# Side-chain recognition between a minibinder and a RES domain protein

The target is a RES domain protein from Acidobacteriaceae, possibly one domain of a longer chain.

Target sequence: MVDILWRISNYDTLDGLGGERADGRWHTAERGKRIAYLAESPALAILETLVNLKGSADLLPDTFQLLEIVMEREIAIGEAPKLASGWESALTRTQAIGDKWLLGRESALLKVPAAVAPYSFNYLLNPLAPDAGHLKVRRAERVAYDRRLFRLLSR

Starting minibinder, 67 residues: GLSDKEYEEIFEEVYKANKGLQKEFDILKTFKVKKAFVQSLLKRSGGDLKKATKEDLKDAYFDAFNI

Here is the predicted structure of the unmutated complex.
């Protein structure tokens, strides 16, 4: 059972307000919709940030804020249904799964596979689910990206 | 607070000042996050865009997609 979850964001809350502004892999944007994407590890959070970088790597900030998120009380965790090969490029299907889970408020967290790496998982947070308040940001830490990442991205 | 028109005018001012970043600014339009970008940039620069640093610009761009 995962005990600590991770997010890279300069906003140190779990209110999921970004969910109404832009589509993600597991949701479509809609007024009033809330969702936050949490990673199972800091390394996965970093990798997700880098692969989702839009535009030039020159706009990647020198540092990031890493959120350590803990389950202070028991919390319901659902699991995404098994997905067919090629699911990583089938956004309509993954968005339908997340949107249904959000609408139903079936659990505070939904365990989903990460598209960026095998055997790795992200956890979707529905802040509107009954036990979502059991998750807390325990620590917010400003961290520098490893300099080798900038050399790799500038190739 | 600022009106939507005022946010748009500020975005265009920043766009003109950063011609090397036209692709990135077009991406902000495509994802409909121009307002979020300007809000973050104003907060980071203390409400004075003349004081905004290059790092403020980078962080505001990141913030637009990562609320």
């Amino acid at each position: 059972m995962v005990d600590i979850l991770w997010r890279i964001s300069n906003y140190d809350t779990l209110d999921g307000l970004g969910g109404e502004r832009a589509d993600g892999r597991w949701h479509t944007a809609e007024r009033g919709k809330r969702i936050a994407y949490l990673a199972e590890s800091p390394a996965l959070a970093i990798l997700e940030t880098l692969v989702n970088l839009k535009g030039s790597a020159d706009l990647l900030p020198d540092t990031f804020q890493l959120l350590e998120i803990v389950m202070e009380r028991e919390i319901a965790i659902g699991e995404a249904p098994k997905l067919a090969s090629g699911w990583e490029s089938a956004l309509t299907r993954t968005q339908a799964i997340g949107d249904k889970w959000l609408l139903g408020r079936e659990s505070a967290l939904l365990k989903v596979p990460a598209a960026v790496a095998p055997y790795s998982f992200n956890y979707l947070l529905n802040p509107l689910a009954p036990d979502a308040g059991h998750l807390k940001v325990r620590r917010a830490e400003r961290v520098a990206y490893d300099r080798r990442l900038f050399r790799l991205l500038s190739r | 607070g600022l009106s939507d028109k005022e946010y748009e005018e500020i975005f265009e001012e920043v766009y003109k000042a950063n011609k090397g970043l036209q692709k990135e600014f077009d991406i902000l339009k495509t994802f409909k996050v121009k307002k979020a970008f300007v809000q973050s940039l104003l907060k980071r620069s203390g409400g004075d865009l003349k004081k905004a640093t290059k790092e403020d610009l980078k962080d505001a761009y990141f913030d637009a997609f990562n609320i």

The site combines strand, helix and loop segments, with nonpolar target residues such as I8, L59 and P61 among polar ones such as N10, R21 and K54. All structures and outcomes here are computed predictions, with no laboratory measurement behind them. Each step mutates the incumbent, the best binder so far.

## 1. Position 24

Changing E to L at position 24 leaves the design about as likely to bind, by the model. Leucine keeps this helix 2 position against target L59 but loses the hydrogen bond to the target's S56 backbone. Binder K23 may compensate by bonding to target S56 and forming a salt bridge with target D58. The starting design remains the incumbent.

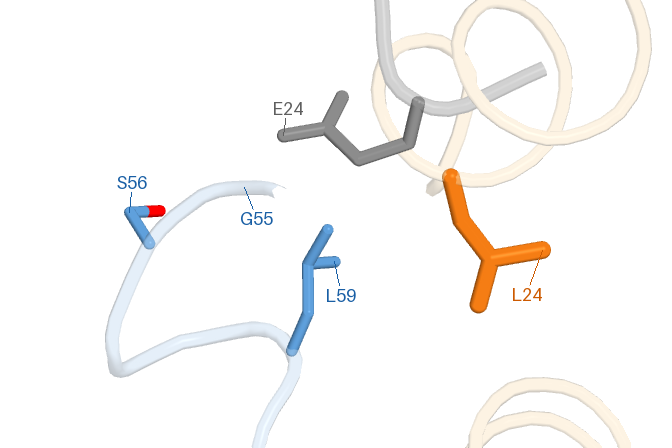
E to L at position 24, with the old side chain gray, the new one orange, and target G55, S56 and L59 blue. These views use one predicted model apiece and draw its polar contacts as dashes; the description keeps to bonds found in a majority of the models.

## 2. Position 31

With F to M at position 31, predicted binding is about as likely as before. The phenylalanine in helix 3 rests against target K54, whereas methionine finds no steady partner, suggesting that this contact is dispensable. The mutation is not kept.

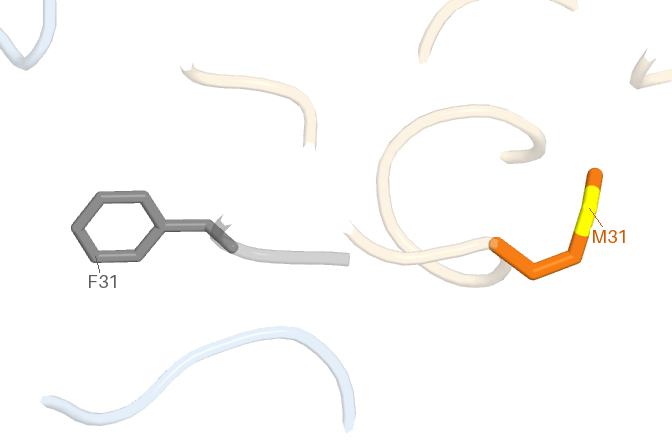
F to M at position 31, with the old binder superimposed on the new pose and no target residue near enough to draw.

## 3. Position 61

Y to M at position 61 makes the design less likely to bind, by the model. From helix 4, tyrosine lies against target K54 and L59 and hydrogen-bonds to the K54 backbone. Methionine lacks both ring and hydroxyl, a plausible cause, although the variant cannot be placed reliably. Tyrosine stays.

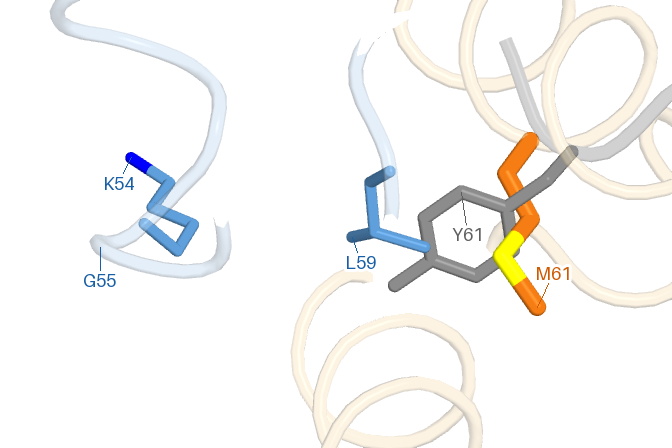
Y to M at position 61, beside target K54, G55 and L59.

## 4. Position 66

After N to D at position 66, the model finds the design far more likely to bind. Asparagine, in the binder's terminal loop, only grazes target R7, S9 and Y11. Aspartate forms a salt bridge with R7 and a hydrogen bond with S9, while the backbones of binder residues 63, 64 and 66 bond to target R21. Either charge pairing or better seating of the backbone could account for the gain. This variant becomes the incumbent.

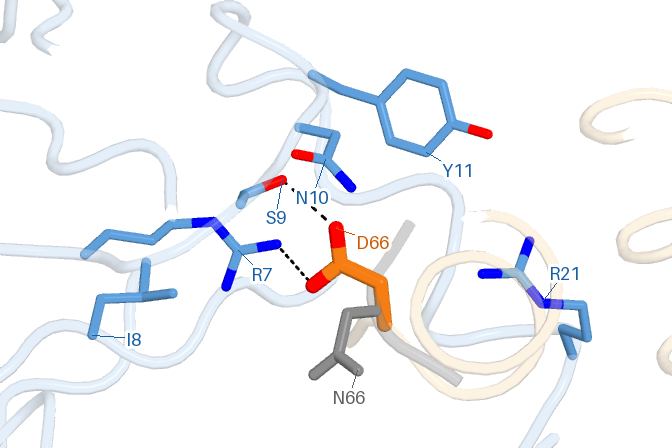
N to D at position 66, with target residues including R7, S9, Y11 and R21.

## 5. Position 58

K to L at position 58 leaves the design far less likely to bind, by the model. The helix 4 lysine lies along target L59 and P61, where its flexible stem may fit better than a branched side chain. The variant has no dependable pose to confirm this, and lysine is retained.

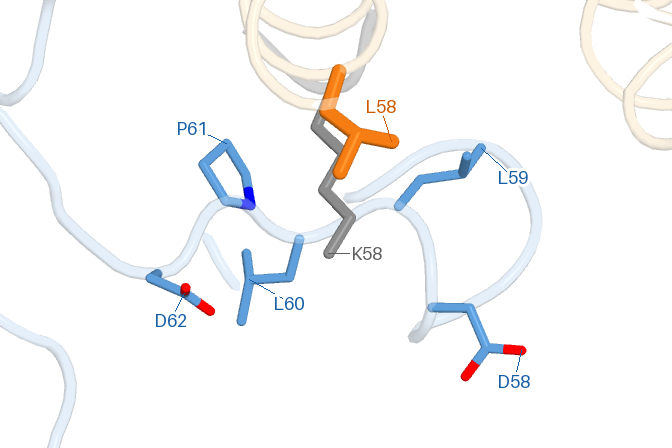
K to L at position 58, beside target D58 through D62.

## 6. Position 65

Predicted binding becomes far less likely with F to P at position 65. Phenylalanine leans on target K54, while proline merely brushes target G18, R21 and A22. Binder Y61 also loses its packing against K54. Proline removes an aromatic surface and may distort the end of helix 4. The incumbent stands.

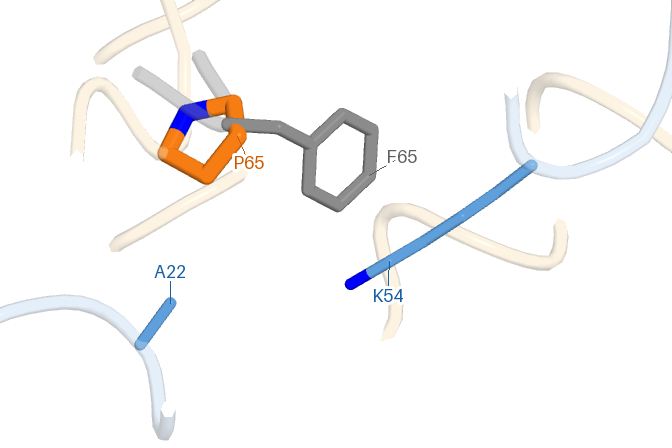
F to P at position 65, near target A22 and K54.

## 7. Position 66

D to L at position 66 yields a design about as likely to bind, by the model. Leucine gives up the salt bridge to target R7, settles against target S9 and Y11, and preserves the backbone bond to target R21. Negative charge therefore appears optional here, with nonpolar contact perhaps anchoring the loop equally well. The incumbent keeps aspartate.

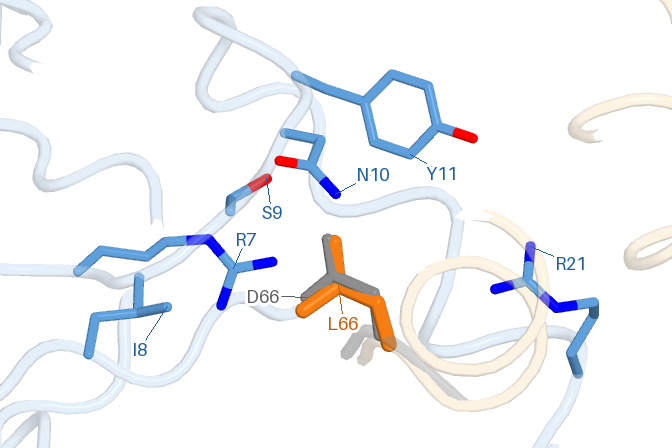
D to L at position 66, with target residues including R7, S9, Y11 and R21.

## 8. Position 59

With D to N at position 59, the design is more likely to bind, by the model. Both side chains hydrogen-bond to target N10 and touch target P61, which binder E55 now also reaches. A neutral amide may be easier to bury than a carboxylate, though the similar contacts leave the cause uncertain. Asparagine is carried forward.

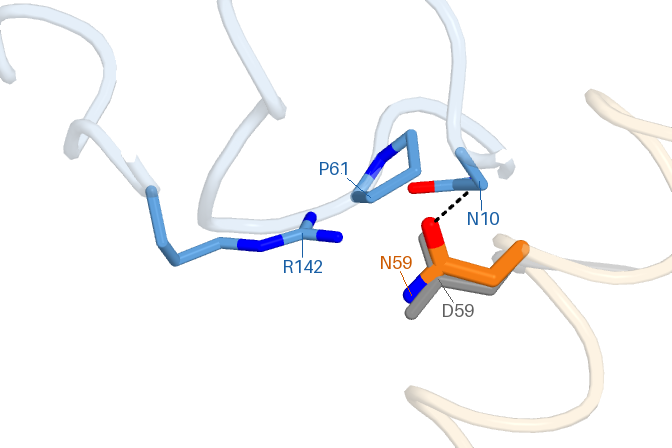
D to N at position 59, near target N10, P61 and R142.

## 9. Positions 32 and 33

Together, K to E at position 32 and V to L at position 33 make predicted binding more likely. Lysine sits near the like charge of target R31; glutamate removes that pairing and contacts target R21. Valine and leucine both touch R21. Relief of repulsion and a better nonpolar fit are each plausible, but neither mutation can be credited alone. Both enter the incumbent.

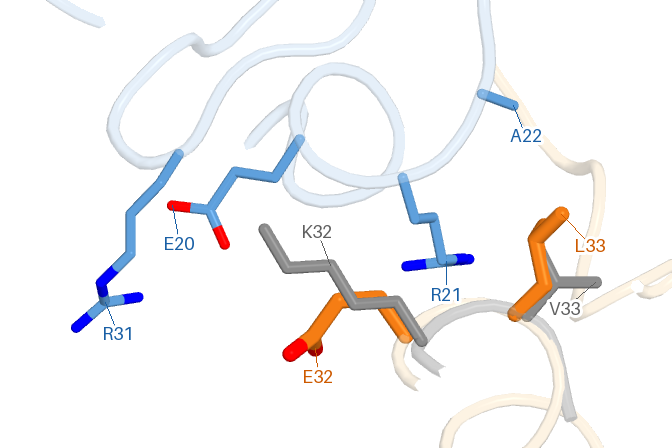
K to E at position 32 and V to L at position 33, with target E20, R21, A22 and R31.

## 10. Position 44

R to L at position 44 leaves the modelled likelihood of binding essentially unchanged. Arginine only skims target N10 and leucine has no lasting contact, so this helix 3 position seems peripheral. Arginine stays.

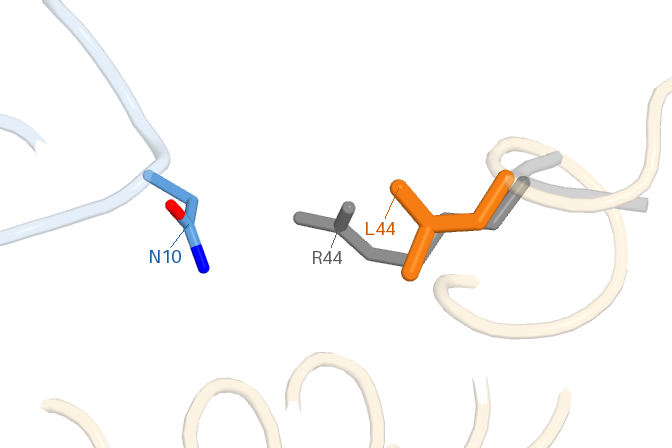
R to L at position 44, near target N10.

## 11. Positions 62 and 67

Combining F to Y at position 62 with I to V at position 67 makes the design less likely to bind, by the model. The ring at 62 moves from target I8 to target L53, L59 and P61. Valine preserves isoleucine's contacts with target G18, H27 and Y37, along with its backbone bonds. The added hydroxyl or the shorter terminal side chain could be responsible, and neither is kept.

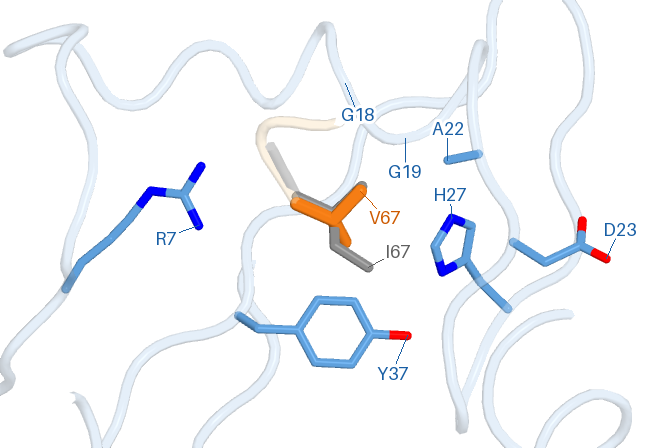
I to V at position 67, among target residues including R7, G18, H27 and Y37.

## 12. Position 40

The model finds binding far less likely after S to W at position 40. Serine scarcely reaches target Y11, whereas tryptophan presses against it. Meanwhile, binder D63 loses Y11, and binder I67 loses its contact with target H27 and its backbone bond to target Y37. The bulky ring on helix 3 appears to unseat the binder's C-terminal end. Serine is retained.

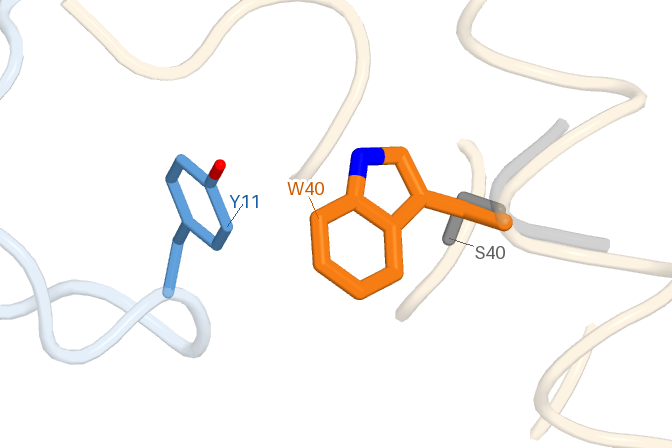
S to W at position 40, beside target Y11.

## 13. Positions 61 and 64

Y to L at position 61 and A to L at position 64 give a design far less likely to bind, by the model. Binder L61 still touches target L59 but loses both packing and hydrogen bonding with target K54. Binder L64 adds contact with target R21, while binder A36 and D63 lose theirs. Loss of the tyrosine, as in step 3, and crowding around R21 may both contribute. The pair is discarded.

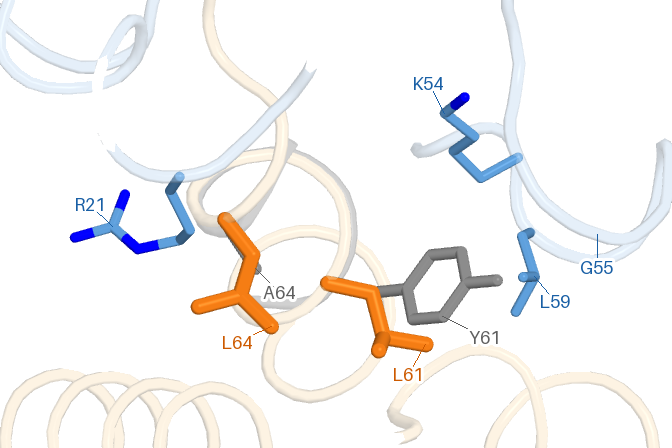
Y to L at position 61 and A to L at position 64, with target R21, K54, G55 and L59.

## 14. Position 64

With A to P at position 64, predicted binding is far less likely. The backbone bond to target R21 survives, so the contacts do not explain the drop. Proline lacks the amide hydrogen used in helical bonding and may strain helix 4. Alanine stays.

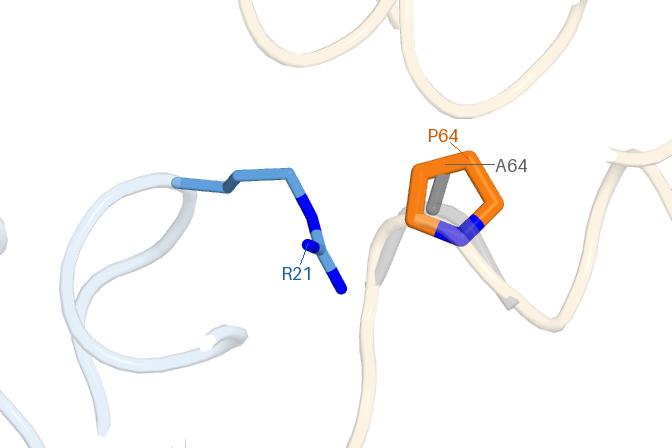
A to P at position 64, beside target R21.

## 15. Position 65

F to Y at position 65 makes binding less likely, by the model. Tyrosine maintains the contact with target K54 and adds one with target A22. Its hydroxyl gains no hydrogen bond to the target, so partial burial of a polar group may be the cost. Phenylalanine is retained.

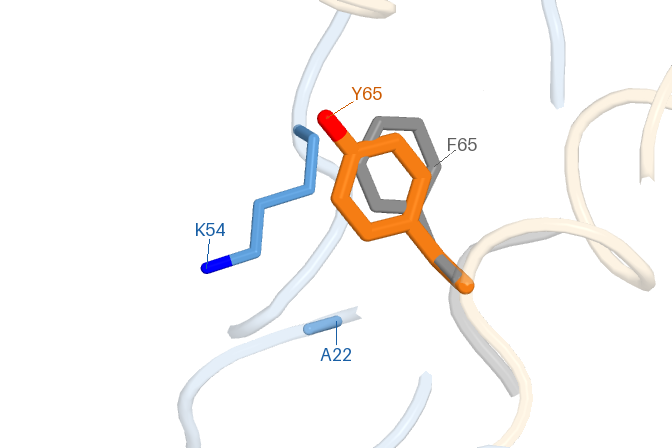
F to Y at position 65, near target A22 and K54.

## 16. Position 24

Applied to the present incumbent, E to L at position 24 leaves the design less likely to bind, by the model. Glutamate touches target G55, S56 and L59, while leucine reaches only L59. Binder L21 also loses L59, and binder Y61 no longer rests against target K54. Binder K23 gains no contacts this time, which may explain the difference from step 1. Glutamate stays.

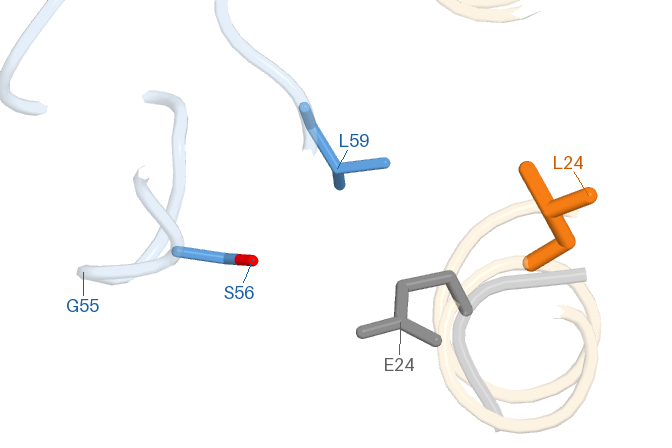
E to L at position 24, with target G55, S56 and L59.

## 17. Position 33

L to T at position 33 lowers the predicted likelihood of binding. Both residues touch target R21, so the contacts alone give no reason. Leucine may cover the arginine's hydrocarbon stem more fully, and it generally suits a helix better than β-branched threonine or valine. The incumbent is unchanged.

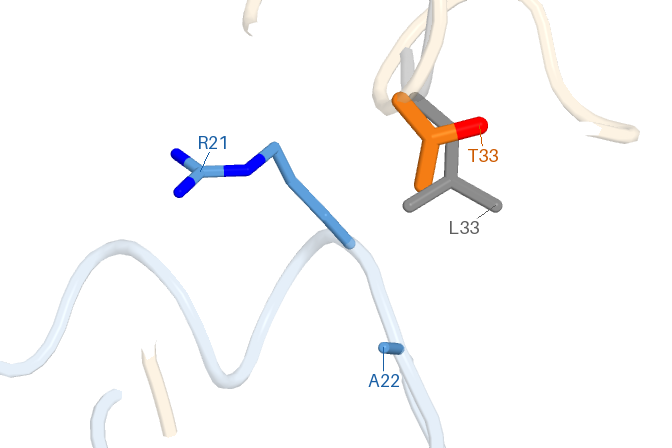
L to T at position 33, beside target R21 and A22.

## The resulting design

The best design is the incumbent from step 9, far more likely to bind than the start, by the model. It carries K to E at position 32, V to L at position 33, D to N at position 59 and N to D at position 66.

Final sequence: GLSDKEYEEIFEEVYKANKGLQKEFDILKTFELKKAFVQSLLKRSGGDLKKATKEDLKNAYFDAFDI

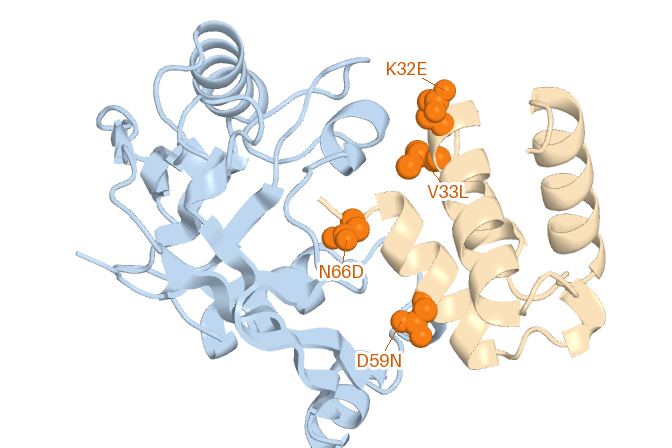
The final complex, with the target pale blue, the binder pale orange and side chains that differ from the start as orange spheres.

## What the target wants

The predictions favor an interface carried by the binder's helix 4 and terminal loop. Along the target's K54 to P61 stretch, they prefer lysine at binder position 58, tyrosine at 61 and phenylalanine at 65. Neutral asparagine at 59 suits target N10. At 66, either aspartate pairing with target R7 or leucine lying against target Y11 serves better than asparagine. Binder F62 and I67, tested only together, are best left in place.

Around target R21, the favored binder combines E32 with L33 and keeps a small alanine at 64. Binder E24 is preferred in the final setting, while positions 31 and 44 appear tolerant. The predictions argue against proline at 64 or 65, tryptophan at 40, threonine at 33 and a ring hydroxyl at 65, even where the new residue keeps or adds a contact.